Binder design against acylphosphatase

Target, acylphosphatase: MVRVRAHVFFHGRVQGVFFRDFVRRRARLLGVTGWIRNLPDGRVEAVMEGERERIQELISMAVHEHPYARVTKVDVEWSEATGEFDGFSIVG

Starting binder: DSDEDMLKVFERIMEYVEENGLDPDDYDSHMEEVEDPDLDYPTIRAYLNPKDPDLGLYKYIFYFDKKDVELKEIKIKA

Computed backbone of the complex, before any changes:
Amino acid sequence: MVRVRAHVFFHGRVQGVFFRDFVRRRARLLGVTGWIRNLPDGRVEAVMEGERERIQELISMAVHEHPYARVTKVDVEWSEATGEFDGFSIVG
Amino acid sequence: DSDEDMLKVFERIMEYVEENGLDPDDYDSHMEEVEDPDLDYPTIRAYLNPKDPDLGLYKYIFYFDKKDVELKEIKIKA
């Protein structure tokens, strides 16, 4: 089992609609660890660690299944997992 | 299930947001489950916090009963 890391930025209407709460819950169900936060410029930033397929599923759910968010662009940078997280949290 | 419950909470709050002319872009949003052994109701709290305190916007706290996912109270704070 290979764990990877994704550094993710969500663009669009992603603040003020409980987007981070949605992502946190789905991350926990998928066994994805890391964090998520609102940025002052209106984007949402996340770091996700876990199996690549589960991270890709989480991102897809955030983009397509949140009924009130409107994600217009997602930037993803993949790297090796550090193993530093033991849950998924909202940090800002 | 609890995932369906979360979506019901979002739906009720976004209905309030639309009905009251609030702009989601003005707010940070957050929810939490709260255990209160002294109370027999609302255990899900959701928050709309103004991003900029200088705009004269209110903070909103929504209280939901976890058992039936019914909105019980909205507190509005300056």

All structures and outcomes here are computed from models of the binding interface, not measured.

1. Y27T, Y47F and L48M together make predicted affinity far lower. In the starting binder, the first parent, strand residue Y27 shares a backbone hydrogen bond with target G16, while L48 rests against target F18 and Y47 grazes it. The mutant cannot be placed reliably on the target, so no single edit can be blamed. The parent stays.

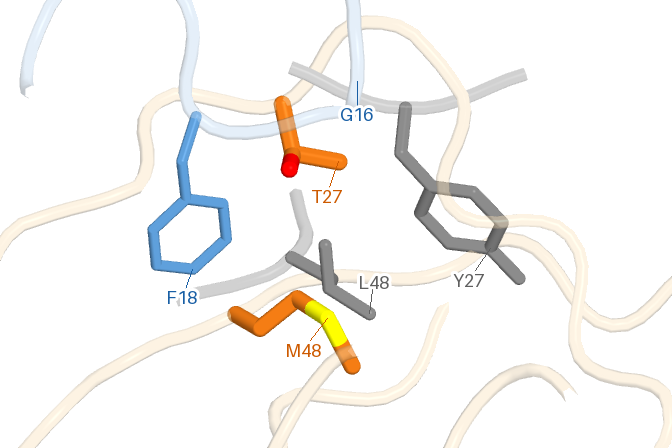
Y27T and L48M near target G16 and F18, with old side chains gray, new ones orange and target residues blue. Dashes in these pictures mark polar contacts in a single prediction; the text counts only contacts that most of the models share.

2. With F10V, predicted affinity rises, and this mutant becomes the parent. In the binder's first helix, F10 lies against target F18, F22 and Y68; valine keeps F18 and Y68. Binder M6 now reaches target D21 and binder E11 meets target Y68, though binder P24 leaves target V17. A smaller hydrophobic side chain may let the helix settle better against these aromatic rings.

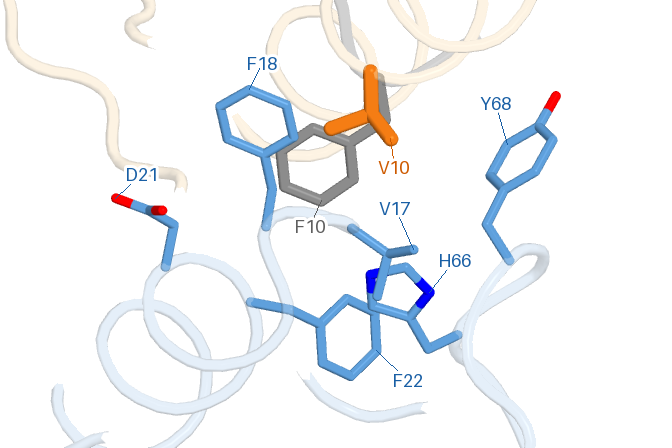
F10V among target V17, F18, D21, F22, H66 and Y68.

3. M31V lowers predicted affinity and is dropped. This first-strand position still touches target F18 and D21, but its backbone hydrogen bond to target R24 disappears. Binder D3 also loses its salt bridge to target R25, and binder S29 its hydrogen bond to target V17. Long, flexible methionine may seat the strand better than a short side chain.

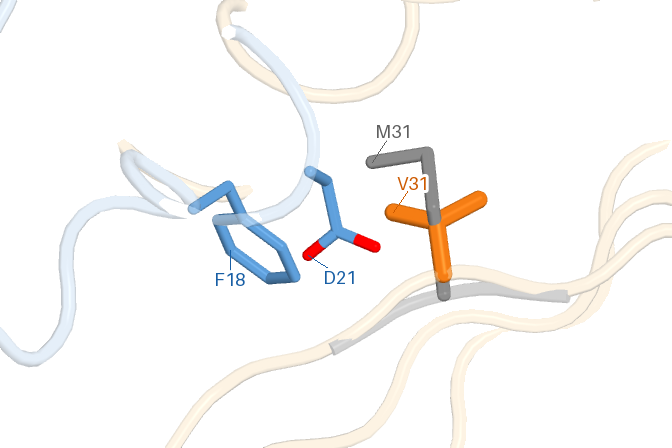
M31V beside target F18 and D21.

4. D1M is more likely to bind, by the model, and is carried forward. The binder's terminal aspartate has no consistent partner, whereas methionine hydrogen-bonds to target R25 through its backbone. The benefit may therefore come from how the chain end sits rather than from side-chain packing.

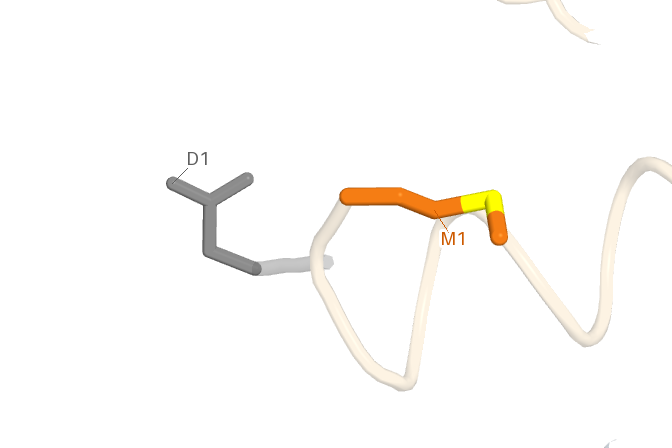
D1M, with the old binder laid onto the new pose.

5. Predicted affinity falls sharply with L7V, I13M and D28N, and none is kept. In the parent, helix residue L7 contacts target F22 and P67, I13 contacts target F18, and strand residue D28 hydrogen-bonds to target N38. The model finds no dependable arrangement for the mutant, leaving the cause unresolved.

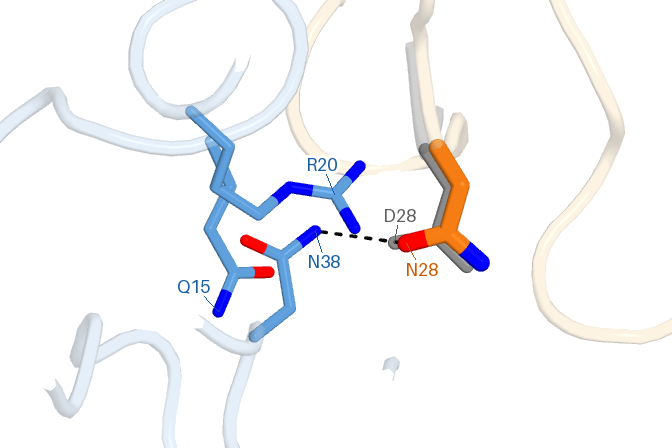
D28N near target Q15, R20 and N38.

6. Y27M leaves predicted affinity about the same, so the parent stays. Both residues make the same backbone-to-backbone hydrogen bond from the binder's first strand to target G16. That bond needs no aromatic ring, which probably explains the tolerance.

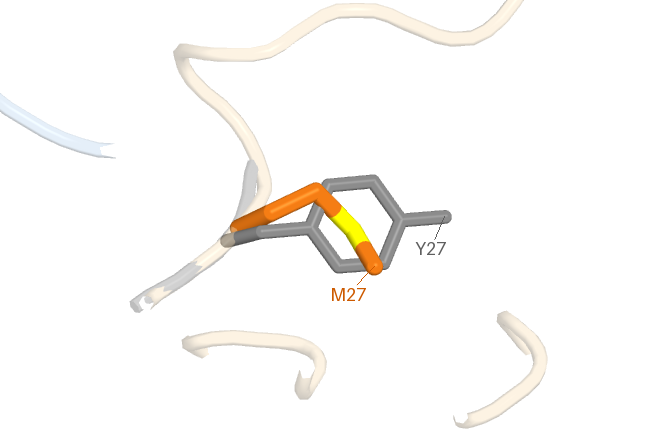
Y27M in the binder's first strand.

7. For S2W, predicted affinity is lower, and serine is retained. Near the binder's terminus, S2 only brushes target R25. Tryptophan adds a backbone hydrogen bond to that arginine, but binder L7 parts from target F22. The bulky ring may shift the start of the helix, although the contacts do not settle this.

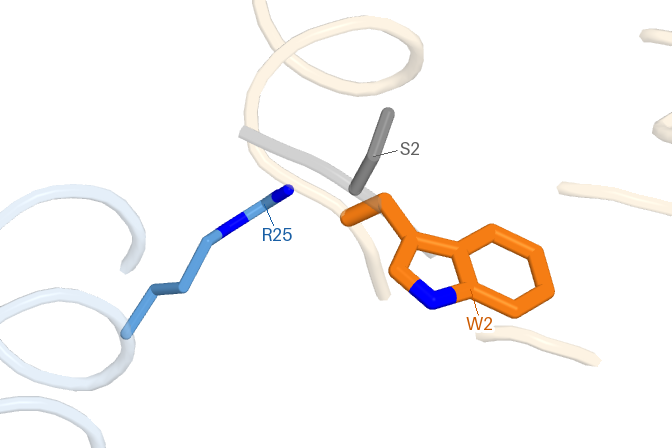
S2W beside target R25.

8. M6R makes the design far less likely to bind, by the model, and is rejected. From the binder's helix, methionine lies against target D21, F22 and R25; arginine keeps only R25. A positive side chain seems poorly suited to a spot bordered by a hydrophobic ring and another arginine.

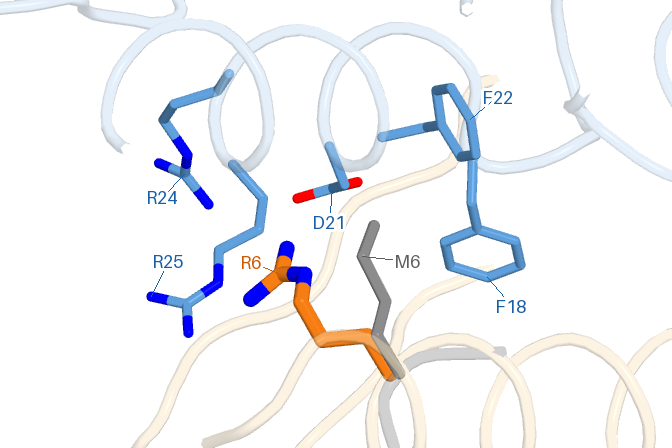
M6R among target F18, D21, F22, R24 and R25.

9. V10I, E11K and I13V give higher predicted affinity, and all three helix edits pass into the new parent. Binder I10 still contacts target F18 and Y68, and binder V13 still meets F18, while K11 has only a faint remnant of E11's contact with Y68. Binder M14 gains target F18 as binder M6 loses target D21. Better packing around F18 is a plausible cause, but no edit can be credited separately.

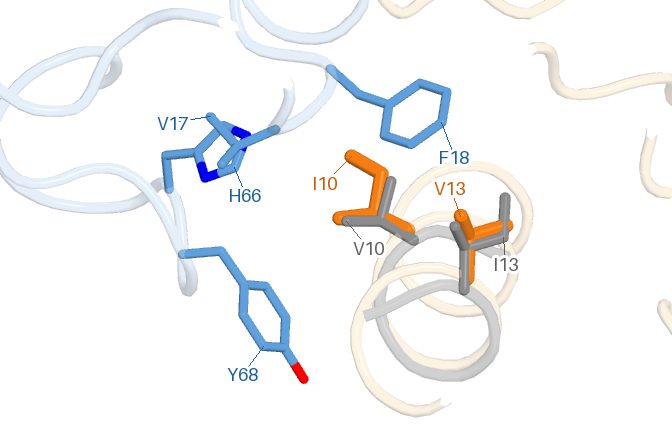
V10I and I13V near target V17, F18, H66 and Y68.

10. Predicted affinity holds steady with H30F, which is not adopted. The binder's strand histidine skims target F18 and D21, whereas phenylalanine leans on target I90. This new hydrophobic contact, outside the main patch, brings no evident benefit.

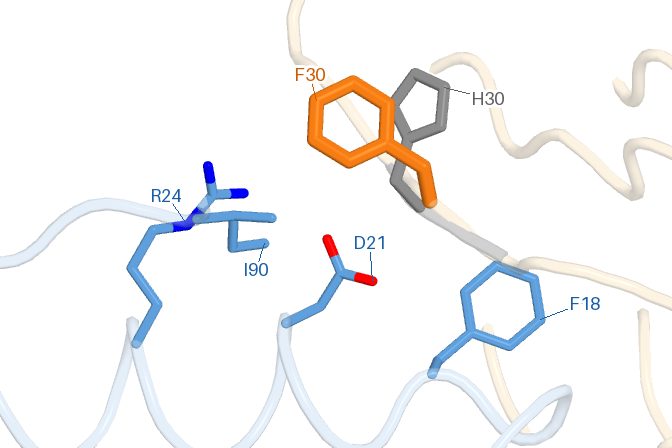
H30F with target F18, D21, R24 and I90.

11. M6R, now made on the newer parent, again sends predicted affinity far lower, so methionine stays. Arginine gives up target F22 and puts its positive charge close to target R25, while binder M1 loses its backbone hydrogen bond to R25. Lost hydrophobic packing, here compounded by repulsion, is the likely reason.

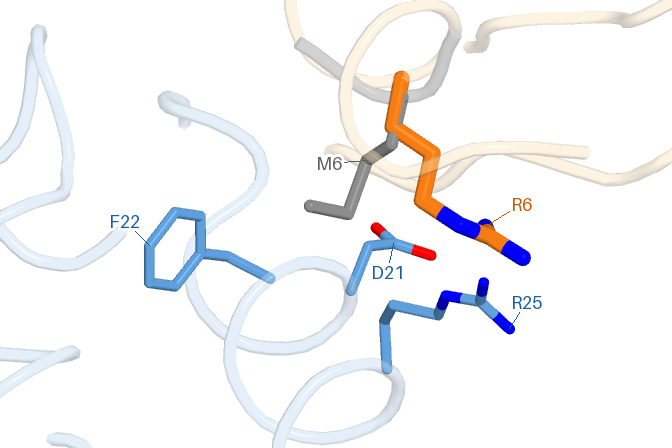
M6R beside target D21, F22 and R25.

12. D3A has little effect on predicted affinity, and the parent stands. Early in the binder's helix, aspartate forms a salt bridge with target R26; alanine hardly reaches target R25 or R26. Binder M6 regains target D21. Either the salt bridge contributes little, as is common near solvent, or the regained contact offsets its loss.

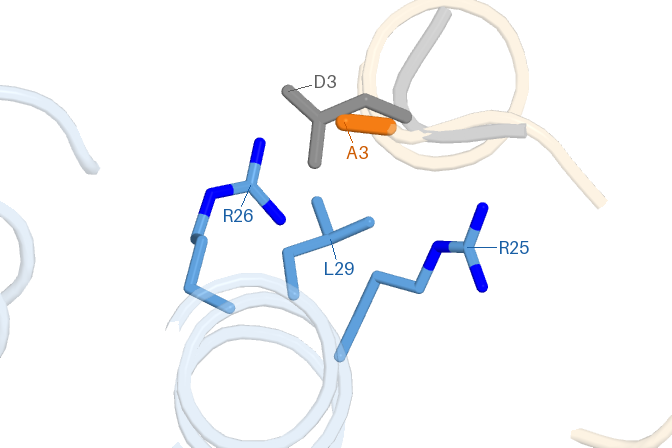
D3A near target R25, R26 and L29.

13. With S29H, predicted affinity falls steeply, and the edit is discarded. The binder's strand serine nestles against target G16 and F18 and hydrogen-bonds to the F18 backbone. Histidine bonds to the G16 backbone instead, keeping the backbone bond to target R20. Binder L48 and K51 lose their packing against target F18 and Q15, respectively, and a new salt bridge from binder D28 to R20 does not compensate. The ring is probably too large to sit so close to the target's loop.

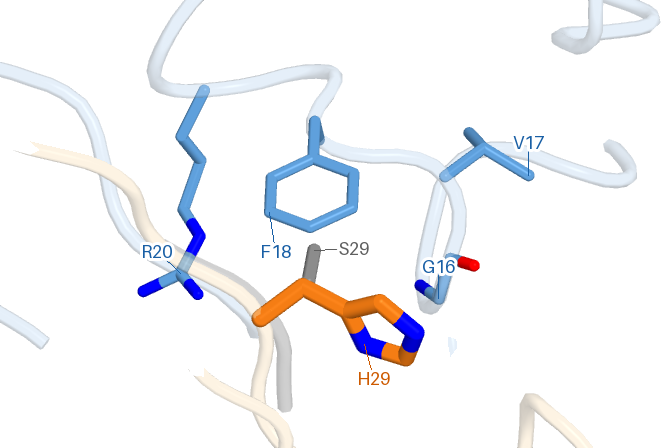
S29H against target G16, V17, F18 and R20.

14. L48V is about as likely to bind as the parent, by the model, and is not kept. The shorter side chain on the binder's second strand nearly loses touch with target F18, and binder S29 loses its hydrogen bond to the F18 backbone. Neither contact appears essential, which supports crowding as the trouble with S29H.

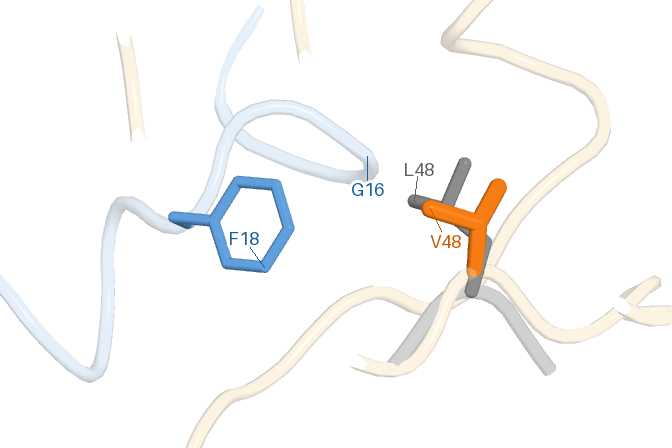
L48V near target G16 and F18.

15. After D25K, predicted affinity is essentially unchanged, and the parent remains. Either residue in this binder loop makes only glancing contact with target Q15, so reversing the charge presumably has little to act on.

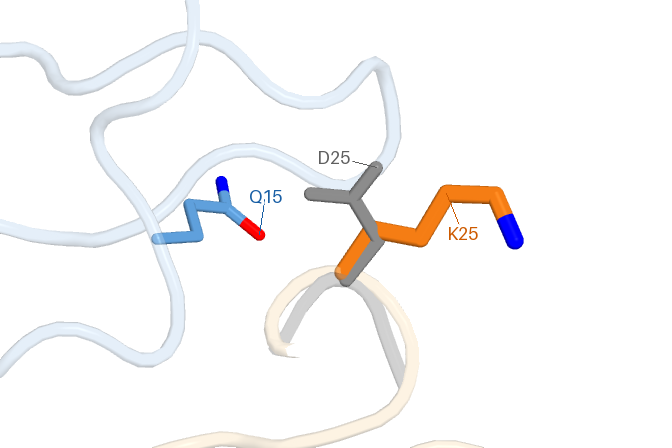
D25K beside target Q15.

16. I10Q, D28E and M31A bring a large fall in predicted affinity and are set aside. Binder Q10 keeps target F18 and Y68 and adds a hydrogen bond to target H66. However, binder E28 loses the hydrogen bond to target N38, and binder A31 holds target D21 only through its backbone. Binder M6 and L7 both leave target F22, and binder D3 no longer lies against target R26. A polar group among aromatic rings and a truncated methionine could each be costly, but their effects cannot be separated.

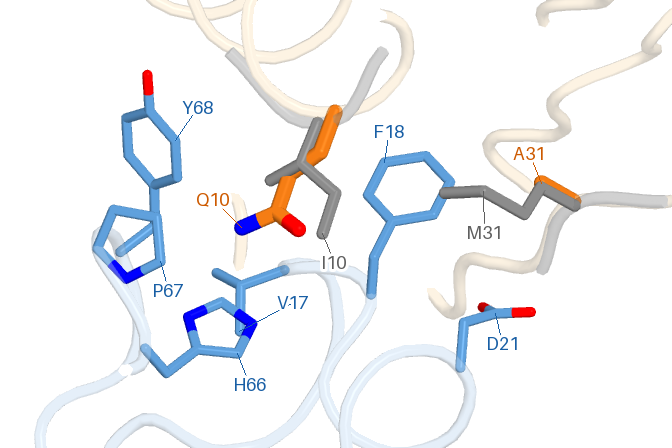
I10Q and M31A among target V17, F18, D21, H66, P67 and Y68.

17. S2Q, L7V and V13I leave predicted affinity level, and the parent is retained. Binder position 2 stays marginal to target R25, and position 13 stays on target F18. Binder V7 keeps target P67 but loses F22, binder I10 trades target Y68 for H66 and P67, and binder K51 loses its packing against target Q15. The helix seems able to absorb these modest exchanges by repacking.

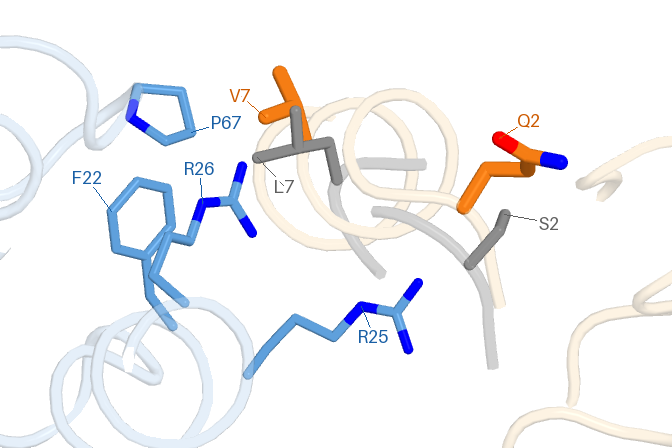
L7V and S2Q near target F22, R25, R26 and P67.

18. Predicted affinity is lower with K51L, so lysine stays. From a binder loop, K51 both lies along target Q15 and hydrogen-bonds to it. Leucine makes no lasting target contact, though binder D28 gains a salt bridge to target R20. The glutamine probably favors a long partner that can donate a hydrogen bond.

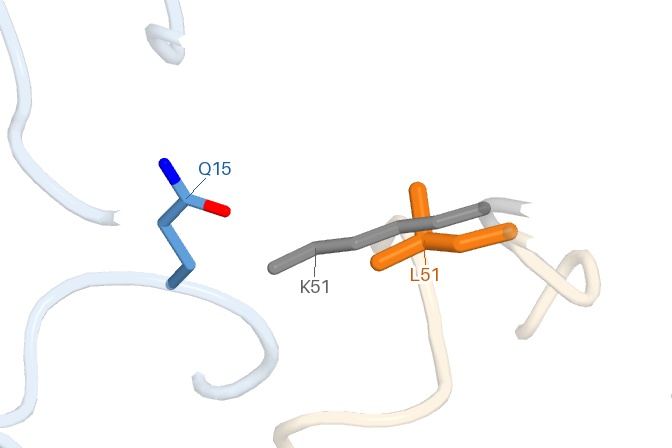
K51L beside target Q15.

The best design overall is mutant 9, whose predicted affinity is far higher than the starting binder's and whose interface is modelled with confidence. Relative to the start, it carries D1M, F10I, E11K and I13V.

Final binder: MSDEDMLKVIKRVMEYVEENGLDPDDYDSHMEEVEDPDLDYPTIRAYLNPKDPDLGLYKYIFYFDKKDVELKEIKIKA

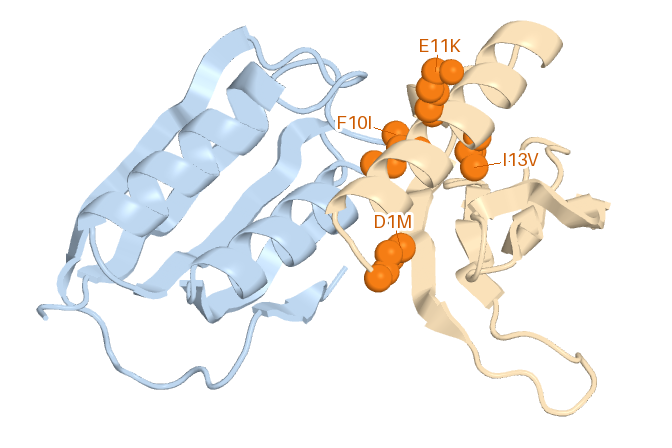
The final complex, with the target pale blue, the binder pale orange and side chains that differ from the start as orange spheres.

The predictions favor a binder that surrounds target F18 with hydrophobic side chains, here I10, V13 and M14 from the helix and M31, A46 and L48 from the strands. The helix extends this cover to target V17, F22, P67 and Y68. Binder position 10 does better with a branched aliphatic residue than with phenylalanine, position 31 prefers methionine to valine, and position 6 suits a flexible, uncharged methionine against target F22 and R25.

Along the target's Q15 to F18 loop, the model favors a small serine at binder position 29 and a hydrogen-bonding lysine at 51. At the terminus, it prefers methionine to aspartate. Binder positions 3, 25, 27, 30 and 48 tolerate the single edits tried. The things to avoid are positive charge at binder position 6, bulk at 29, tryptophan at 2, a shortened side chain at 31 and loss of the polar partner for target Q15.